# Designing a nanobody against an Alphaproteobacteria aldolase

The target is an aldolase from Alphaproteobacteria, possibly a single domain of it.

Target sequence: MSFDDRKKASEKKFEMDQQSMFKIEARASKLIGAWAAEKMGLEGDAIAEYAKEVVVANLDEPGYDDVKRKLMGDFSEYEVSVSEHEIDHMIIKFVEMATEQVLQDTKG

Starting nanobody, numbered sequentially along the chain: EVKLVESGGGLVQPGGSLRLSCAASGSLRDLLMTGWYRQTPGKQRDLVADIFVNGRANYGDSVKGRFTISRDNTKNTVYLQMNSLKPEDTAVYYCYGMDFGLDDYWGQGTQVTVSS

Computed backbone of the complex, before any changes:
Amino acid sequence: MSFDDRKKASEKKFEMDQQSMFKIEARASKLIGAWAAEKMGLEGDAIAEYAKEVVVANLDEPGYDDVKRKLMGDFSEYEVSVSEHEIDHMIIKFVEMATEQVLQDTKG
Amino acid sequence: EVKLVESGGGLVQPGGSLRLSCAASGSLRDLLMTGWYRQTPGKQRDLVADIFVNGRANYGDSVKGRFTISRDNTKNTVYLQMNSLKPEDTAVYYCYGMDFGLDDYWGQGTQVTVSS
């Protein structure tokens, strides 16, 4: 693989479309929400409903600040002992999982 | 599975207005996002406007200030109000939807032609 081939591949990766980036954020938020719901002791349909609330909380801005803020508030209300550092770690983990899932769907 | 059906396309003079409708087969509350894309022959579909379940809307640069997207949850219908139409707006307009599972749904498209 020549130097020019590697540069072109990097430039193509940099041009990932906005819809794929949105789907990654939405899927990550859904995964984070399901994890958080289980930490709060929610069961059955309540897990899915909370995950939807987390997705909706993240719709106004890119990134995960709104998700993190919602989780910290809800964990405090439910007396869940999860630190801000652990939330940051789990966000990174679920973003990686969501990225793989979305890229698998687009390859298709 | 969600079905999306567009209506309201047609021929209009430059400077005119047109309103597109997209009827969803189920509740709009079950869609994370709905919107409109347009396509001219030989080109990719371009975002015209979208609107999220919380009401936040986004617009393509070429239509800002001229087009308005809205939704009516009681009629399960998404609207695109197109004002100050230009010949460059001539395209097939597709209704688009995304559910909370991130599955995409497309309508069949409706032709909009802006010409004298």
């Amino acid at each position: 693989m020549s130097f020019d081939d590697r540069k072109k591949a990097s430039e193509k990766k940099f041009e990932m479309d906005q819809q794929s980036m949105f789907k990654i954020e939405a899927r990550a938020s859904k995964l984070i929400g399901a994890w958080a719901a289980e930490k709060m002791g929610l069961e059955g349909d309540a897990i899915a409903e909370y995950a939807k609330e987390v997705v909706v909380a993240n719709l106004d801005e890119p990134g995960y600040d709104d998700v993190k803020r919602k989780l910290m508030g809800d964990f405090s209300e439910y007396e869940v002992s999860v630190s801000e550092h652990e939330i940051d770690h789990m966000i990174i983990k679920f973003v990686e999982m969501a990225t793989e899932q979305v890229l698998q769907d687009t390859k298709g | 599975e969600v079905k999306l059906v567009e209506s309201g396309g047609g021929l209009v003079q430059p400077g005119g207005s047109l309103r597109l409708s997209c009827a969803a087969s189920g509740s709009l509350r079950d869609l994370l996002m709905t919107g409109w894309y347009r396509q001219t022959p030989g080109k990719q579909r371009d975002l015209v406007a979208d609107i999220f379940v919380n009401g936040r809307a986004n617009y393509g640069d070429s239509v800002k200030g001229r087009f308005t997207i809205s939704r009516d949850n009681t009629k399960n219908t998404v609207y695109l109000q197109m004002n100050s139409l230009k010949p460059e707006d001539t395209a097939v307009y597709y209704c688009y939807g995304m559910d909370f599972g991130l599955d995409d749904y497309w309508g069949q498209g409706t032709q909009v032609t802006v010409s004298s």

Every structure and binding outcome described here is a computational prediction, not a measurement.

## 1. Val53 to Ile

Problem: What happens when binder Val53, in CDR2, changes to Ile?

Solution: Computed binding is essentially unchanged. Val53 rests against target Val56, whereas the larger Ile only grazes target Val56 and Leu59. The starting design remains the incumbent.

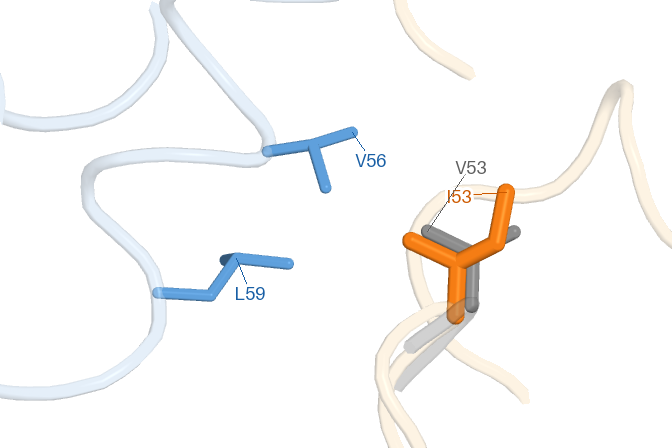
Val53 to Ile near target Val56 and Leu59, with the old side chain gray, the new one orange and target residues blue. These views use one predicted model apiece and draw its polar contacts as dashes; the text follows the consensus of the predictions, so the two can differ.

## 2. Met33 to Gln

Problem: How does changing Met33 to Gln, in the binder's CDR1, affect binding?

Solution: Computed binding goes up. Met33 has no steady target contact, but Gln, whose amide can both donate and accept hydrogen bonds, forms one with target Gln19. This apparently outweighs binder Leu102 losing its packing and backbone hydrogen bond with target Lys23. The variant becomes the incumbent.

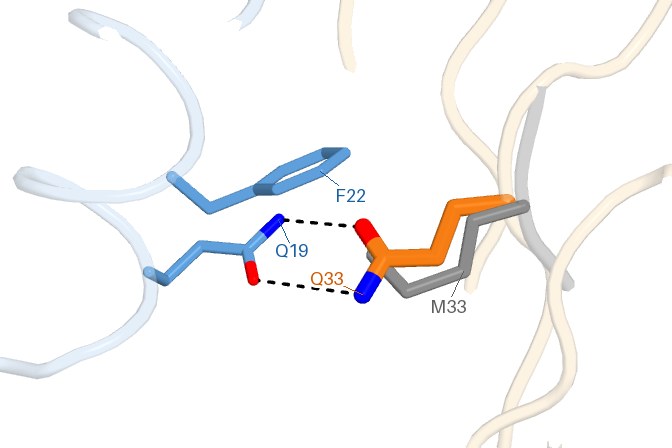
Met33 to Gln, with target Gln19 and Phe22.

## 3. Ala57 to Thr

Problem: Does changing binder Ala57 to Thr, in CDR2, make a difference?

Solution: The change is predicted to be tolerated, with no clear benefit. Neither side chain touches the target consistently, so the incumbent keeps Ala57.

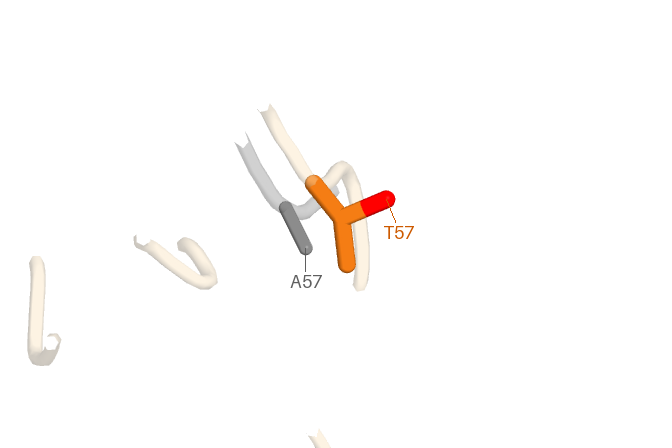
Ala57 to Thr, with no target residue close enough to draw.

## 4. Gln33 to Ala

Problem: What follows from changing binder Gln33 to Ala?

Solution: The variant is predicted to bind more weakly. A methyl group cannot replace the hydrogen bond to target Gln19, and Ala makes no other lasting contact. Together with the Met result, this suggests that the polar group matters. Gln33 stays.

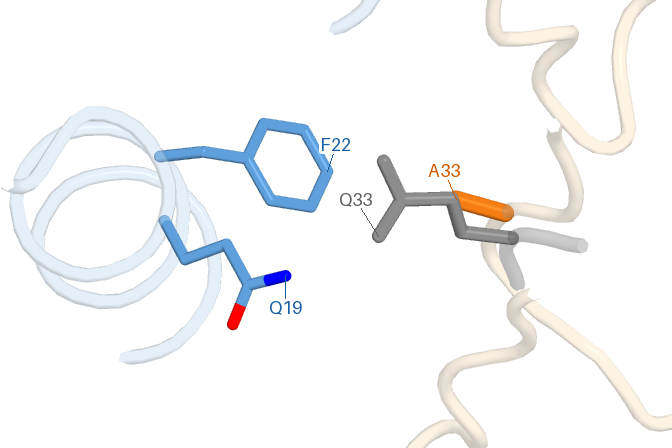
Gln33 to Ala, with target Gln19 and Phe22.

## 5. Asn54 to Asp

Problem: How does the binder fare with Asn54 changed to Asp in CDR2?

Solution: Computed binding goes down. Asn54 lies against target Leu59 and hydrogen-bonds to target Asp60. Asp loses both contacts and puts a negative charge near Asp60, which probably repels it. The bond from binder Gln33 to target Gln19 also disappears. Binder Arg56 and Leu102 gain packing on target Leu59 and Lys23, respectively, apparently too little to compensate. Asn54 stays.

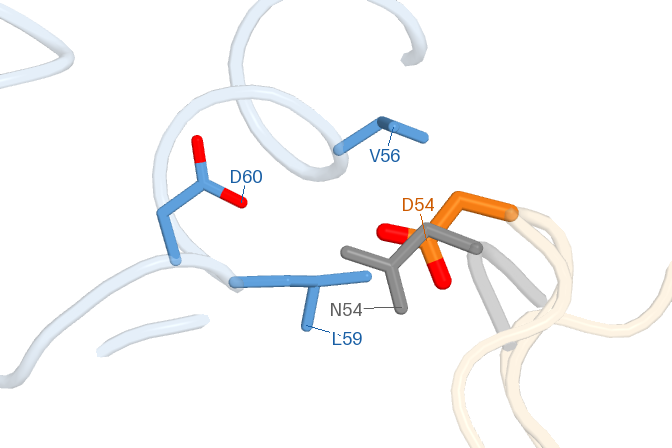
Asn54 to Asp, with target Val56, Leu59 and Asp60.

## 6. Asp104 to Trp

Problem: In the binder's CDR3, what does changing Asp104 to Trp do?

Solution: It brings a large predicted loss. Asp104 forms a salt bridge with target Lys23, while Trp can lean on that lysine but cannot balance its charge. Binder Met98 also loses Lys23, and binder Gln33 its bond to target Gln19, suggesting a wider disturbance. The incumbent stands.

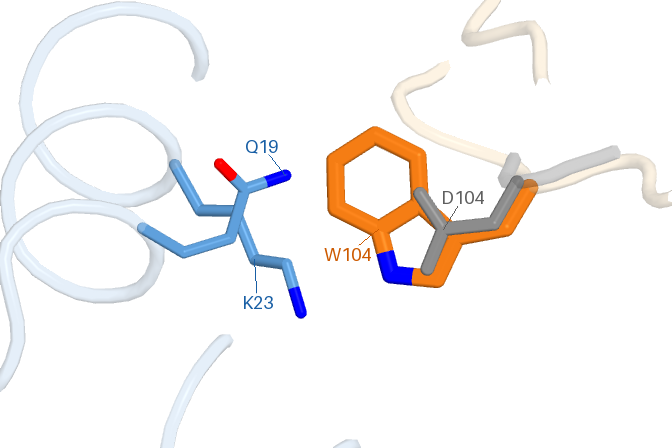
Asp104 to Trp, with target Gln19 and Lys23.

## 7. Phe52 to Arg and Leu102 to Phe

Problem: What if binder Phe52 changes to Arg in CDR2, and Leu102 to Phe in CDR3?

Solution: The pair is predicted to be advantageous. Arg52, with its long aliphatic stem, keeps the packing on target Phe22 and Leu59. Phe102 retains target Ala26 and Arg27 and also reaches Lys30. Binder Gln33 gains contact with target Phe22, while binder Arg56 loses a hydrogen bond to the target's Leu59 backbone. Broader packing may help, but this variant cannot apportion credit. Both changes enter the incumbent.

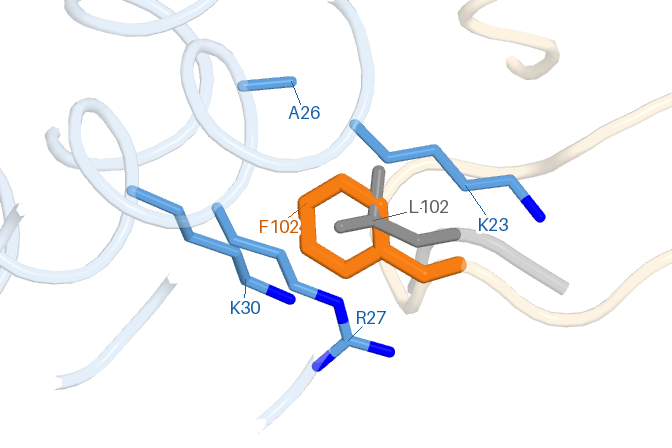
Leu102 to Phe, with target Lys23, Ala26, Arg27 and Lys30.

## 8. Phe100 to Asp

Problem: What comes of changing binder Phe100 to Asp, in CDR3?

Solution: Computed binding goes down sharply. The backbone hydrogen bond to target Lys30 survives, but the ring's packing on target Lys52, Val55 and Val56 is gone. Binder Leu32 also loses target Phe22 and Leu59. Despite the nearby lysines, this patch seems to need a nonpolar partner, so Phe100 stays.

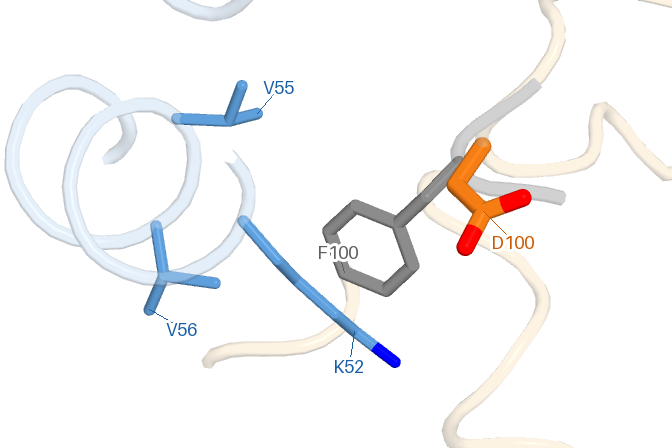
Phe100 to Asp, with target Lys52, Val55 and Val56.

## 9. Gln33 to Leu and Phe102 to Trp

Problem: How does the binder respond to Gln33 to Leu combined with Phe102 to Trp?

Solution: It is predicted to bind much more weakly. Leu33 still touches target Phe22 but cannot hydrogen-bond to target Gln19. Trp102 covers the same target residues as Phe. Elsewhere, binder Leu32 loses target Val55, binder Arg52 loses target Leu59, and the salt bridge from binder Asp104 to target Lys23 breaks. Either change could be responsible, and neither is kept.

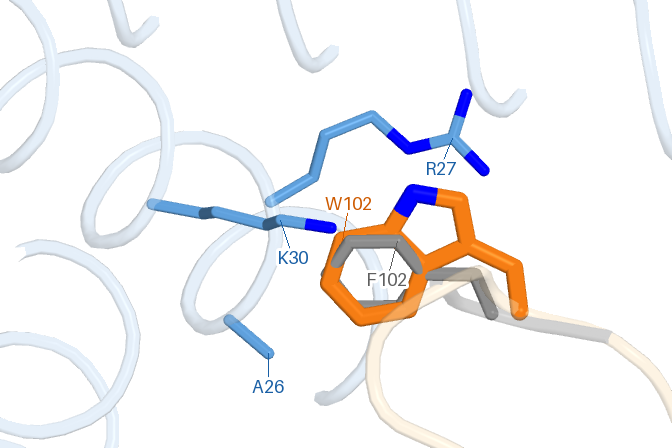
Phe102 to Trp, with target Ala26, Arg27 and Lys30.

## 10. Gln33 to Lys and Asn54 to Asp

Problem: What results when binder Gln33 changes to Lys and Asn54 to Asp?

Solution: The result is a predicted loss. Lys33 preserves the hydrogen bond to target Gln19 and the packing on target Phe22. Asp54 keeps target Leu59 but trades its hydrogen bond with target Asp60 for a close like charge. Having already lowered computed binding alone, Asp54 is the likelier cause. The incumbent stands.

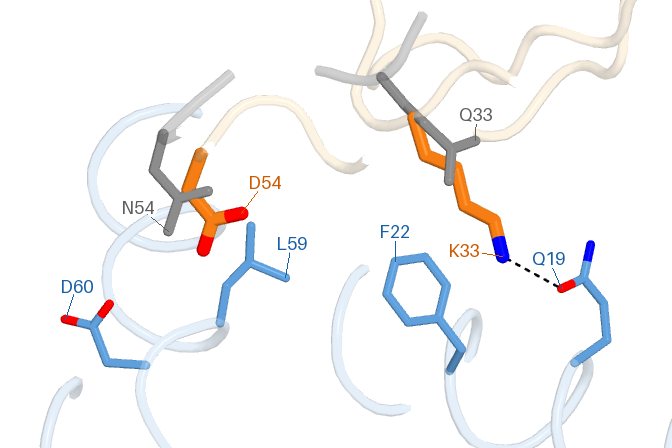
Gln33 to Lys and Asn54 to Asp, with target Gln19, Phe22, Leu59 and Asp60.

## 11. Arg52 to Gly and Phe102 to Trp

Problem: What is the effect of changing binder Arg52 to Gly along with Phe102 to Trp?

Solution: The pair is predicted to be severely damaging. The model cannot place the binder reliably, so no new contacts can be read. Gly has no side chain to cover target Phe22 and Leu59, and Trp may be too bulky, but these remain conjectures. Both are discarded.

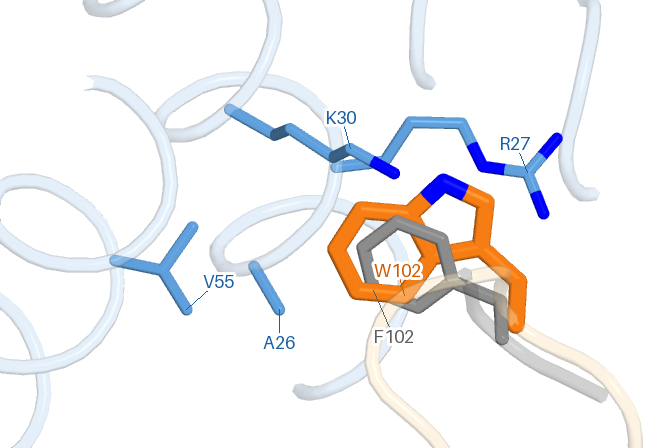
Phe102 to Trp, with target Ala26, Arg27, Lys30 and Val55.

## 12. Arg52 to Tyr and Asn58 to Ala

Problem: Where do two changes in the binder's CDR2, Arg52 to Tyr and Asn58 to Ala, leave binding?

Solution: Computed binding holds about level. Tyr52 sits on target Phe22 and Leu59 as Arg does, and Ala58 gives up only a glancing contact with target Gln18. Position 52 apparently needs no positive charge. The incumbent is unchanged.

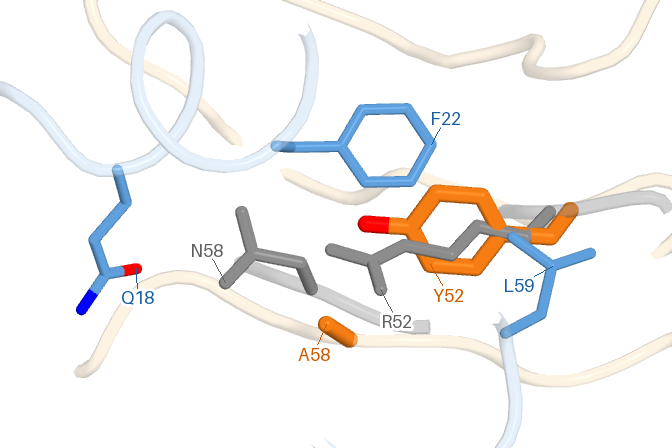
Arg52 to Tyr and Asn58 to Ala, with target Gln18, Phe22 and Leu59.

## 13. Asn54 to Phe

Problem: What happens when binder Asn54 changes to Phe?

Solution: The predicted loss is large. The ring settles against target Val56, abandoning the packing on target Leu59 and the hydrogen bond to target Asp60. Since Asp also does poorly here, a compact, neutral hydrogen-bond donor seems to suit this target loop. Asn54 stays.

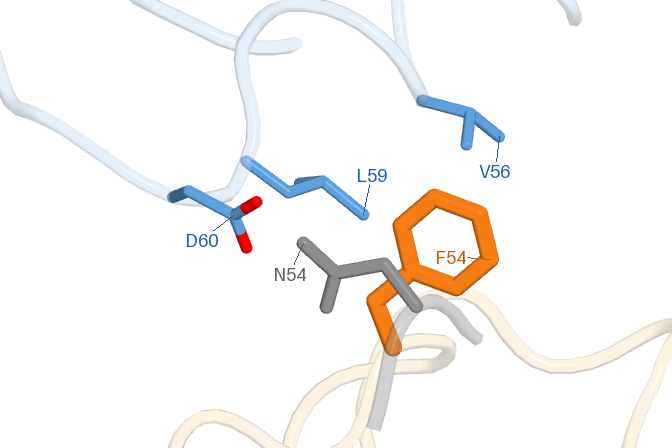
Asn54 to Phe, with target Val56, Leu59 and Asp60.

## 14. Arg52 to Leu and Met98 to Leu

Problem: How does the binder fare with Arg52 to Leu plus, in CDR3, Met98 to Leu?

Solution: There is a predicted gain. Leu52 still meets target Phe22 and Leu59, and Leu98 still meets target Phe22 and Lys23, so the contacts do not explain it. Less flexible, nonpolar side chains may fit better around Phe22, though neither change is tested alone. Both join the incumbent.

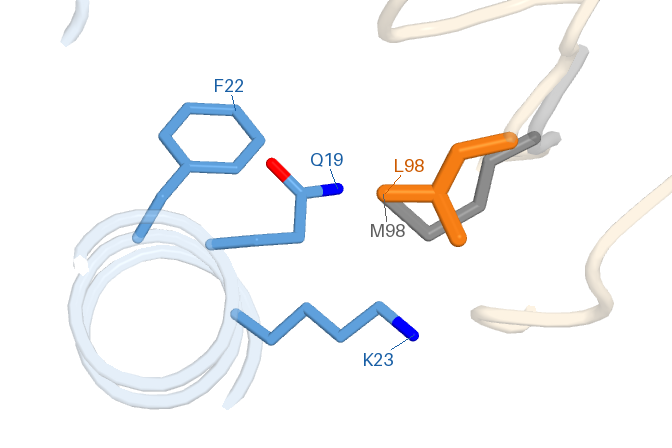
Met98 to Leu, with target Gln19, Phe22 and Lys23.

## 15. Leu52 to Pro and Tyr96 to Asp

Problem: What follows when binder Leu52 changes to Pro and Tyr96, in CDR3, to Asp?

Solution: Computed binding goes down steeply. Pro52 keeps target Phe22 and Leu59, but the short Asp96 loses Tyr's hydrogen bond to target Gln19, and binder Gln33 loses its own. Binder Tyr37 now bonds to Gln19, and binder Asn54 to the target's Leu59 backbone, without rescuing the variant. Disruption around Gln19 or backbone strain from Pro could be responsible. Neither change is kept.

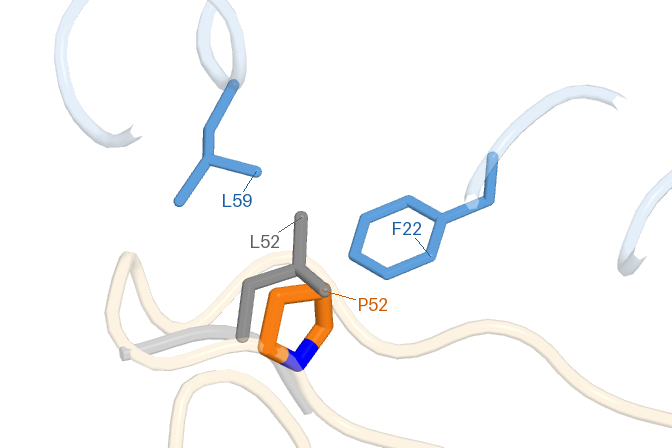
Leu52 to Pro, with target Phe22 and Leu59.

## 16. Leu52 to Phe and Phe102 to Leu

Problem: What does changing binder Leu52 to Phe and Phe102 to Leu do?

Solution: The variant is predicted to bind more weakly. Phe52 preserves the packing on target Phe22 and Leu59, but Leu102 holds only target Arg27, losing Ala26 and Lys30. This points tentatively to position 102. The incumbent stands.

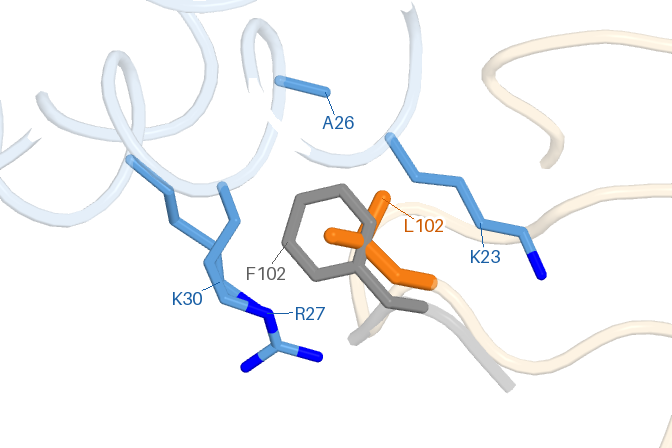
Phe102 to Leu, with target Lys23, Ala26, Arg27 and Lys30.

## 17. Phe102 to Leu

Problem: What does binder Phe102 to Leu do on its own?

Solution: Computed binding goes down. Leu102 touches target Lys23 and Arg27 but again misses Ala26 and Lys30. The isolated change shows that the predictions prefer Phe, probably because its flat ring spans more of this helix face. Phe102 stays.

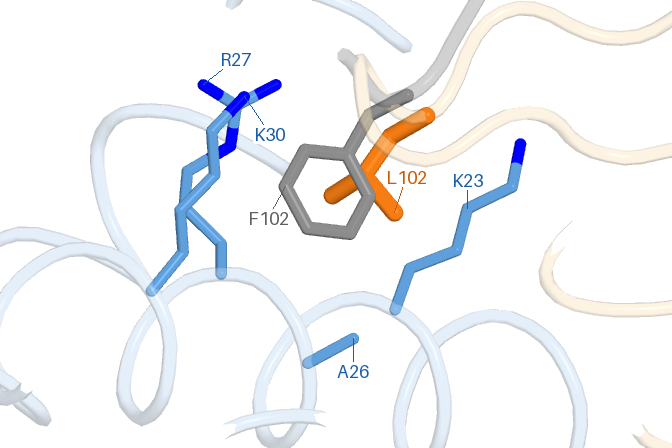
Phe102 to Leu alone, with target Lys23, Ala26, Arg27 and Lys30.

## What this target wants

The best design is variant 14, which carries Met33 to Gln, Phe52 to Leu, Met98 to Leu and Leu102 to Phe. It is predicted to bind far more tightly than the start, with a confidently modelled interface.

Final sequence: EVKLVESGGGLVQPGGSLRLSCAASGSLRDLLQTGWYRQTPGKQRDLVADILVNGRANYGDSVKGRFTISRDNTKNTVYLQMNSLKPEDTAVYYCYGLDFGFDDYWGQGTQVTVSS

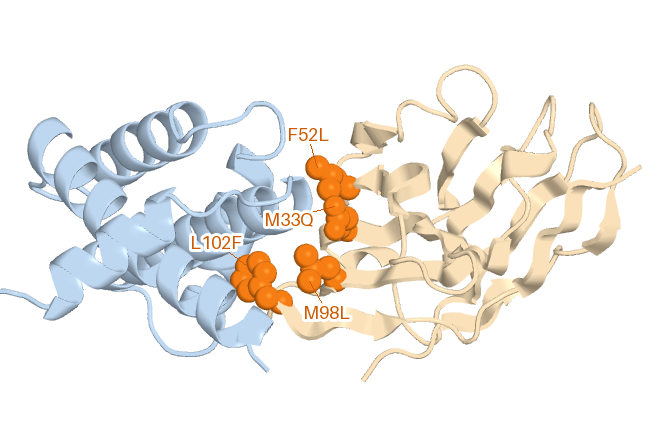
The whole final complex, with the target pale blue, the binder pale orange and side chains that differ from the start as orange spheres.

The predictions favor a nonpolar core. Binder Leu32, Leu52 and Leu98 gather around target Phe22, although position 52 accepts several sizeable side chains. Binder Phe100 covers target Lys52, Val55 and Val56, and binder Phe102 spans target Ala26, Arg27 and Lys30.

Around that core, they favor matched polar partners: binder Gln33 and Tyr96 for target Gln19, neutral binder Asn54 for target Asp60, and acidic binder Asp104 for target Lys23. In the final model, binder Asp30 also pairs with target Lys52, and binder Arg56 bonds to the target's Asp60 backbone, though neither position is varied.

On the binder, the predictions argue against Asp or Phe at 54, Asp at 100, Trp at 104, Leu at 102, and side chains at 33 that cannot hydrogen-bond. Gly or Pro at 52, Asp at 96 and Trp at 102 also warrant caution, although each appears only alongside another change.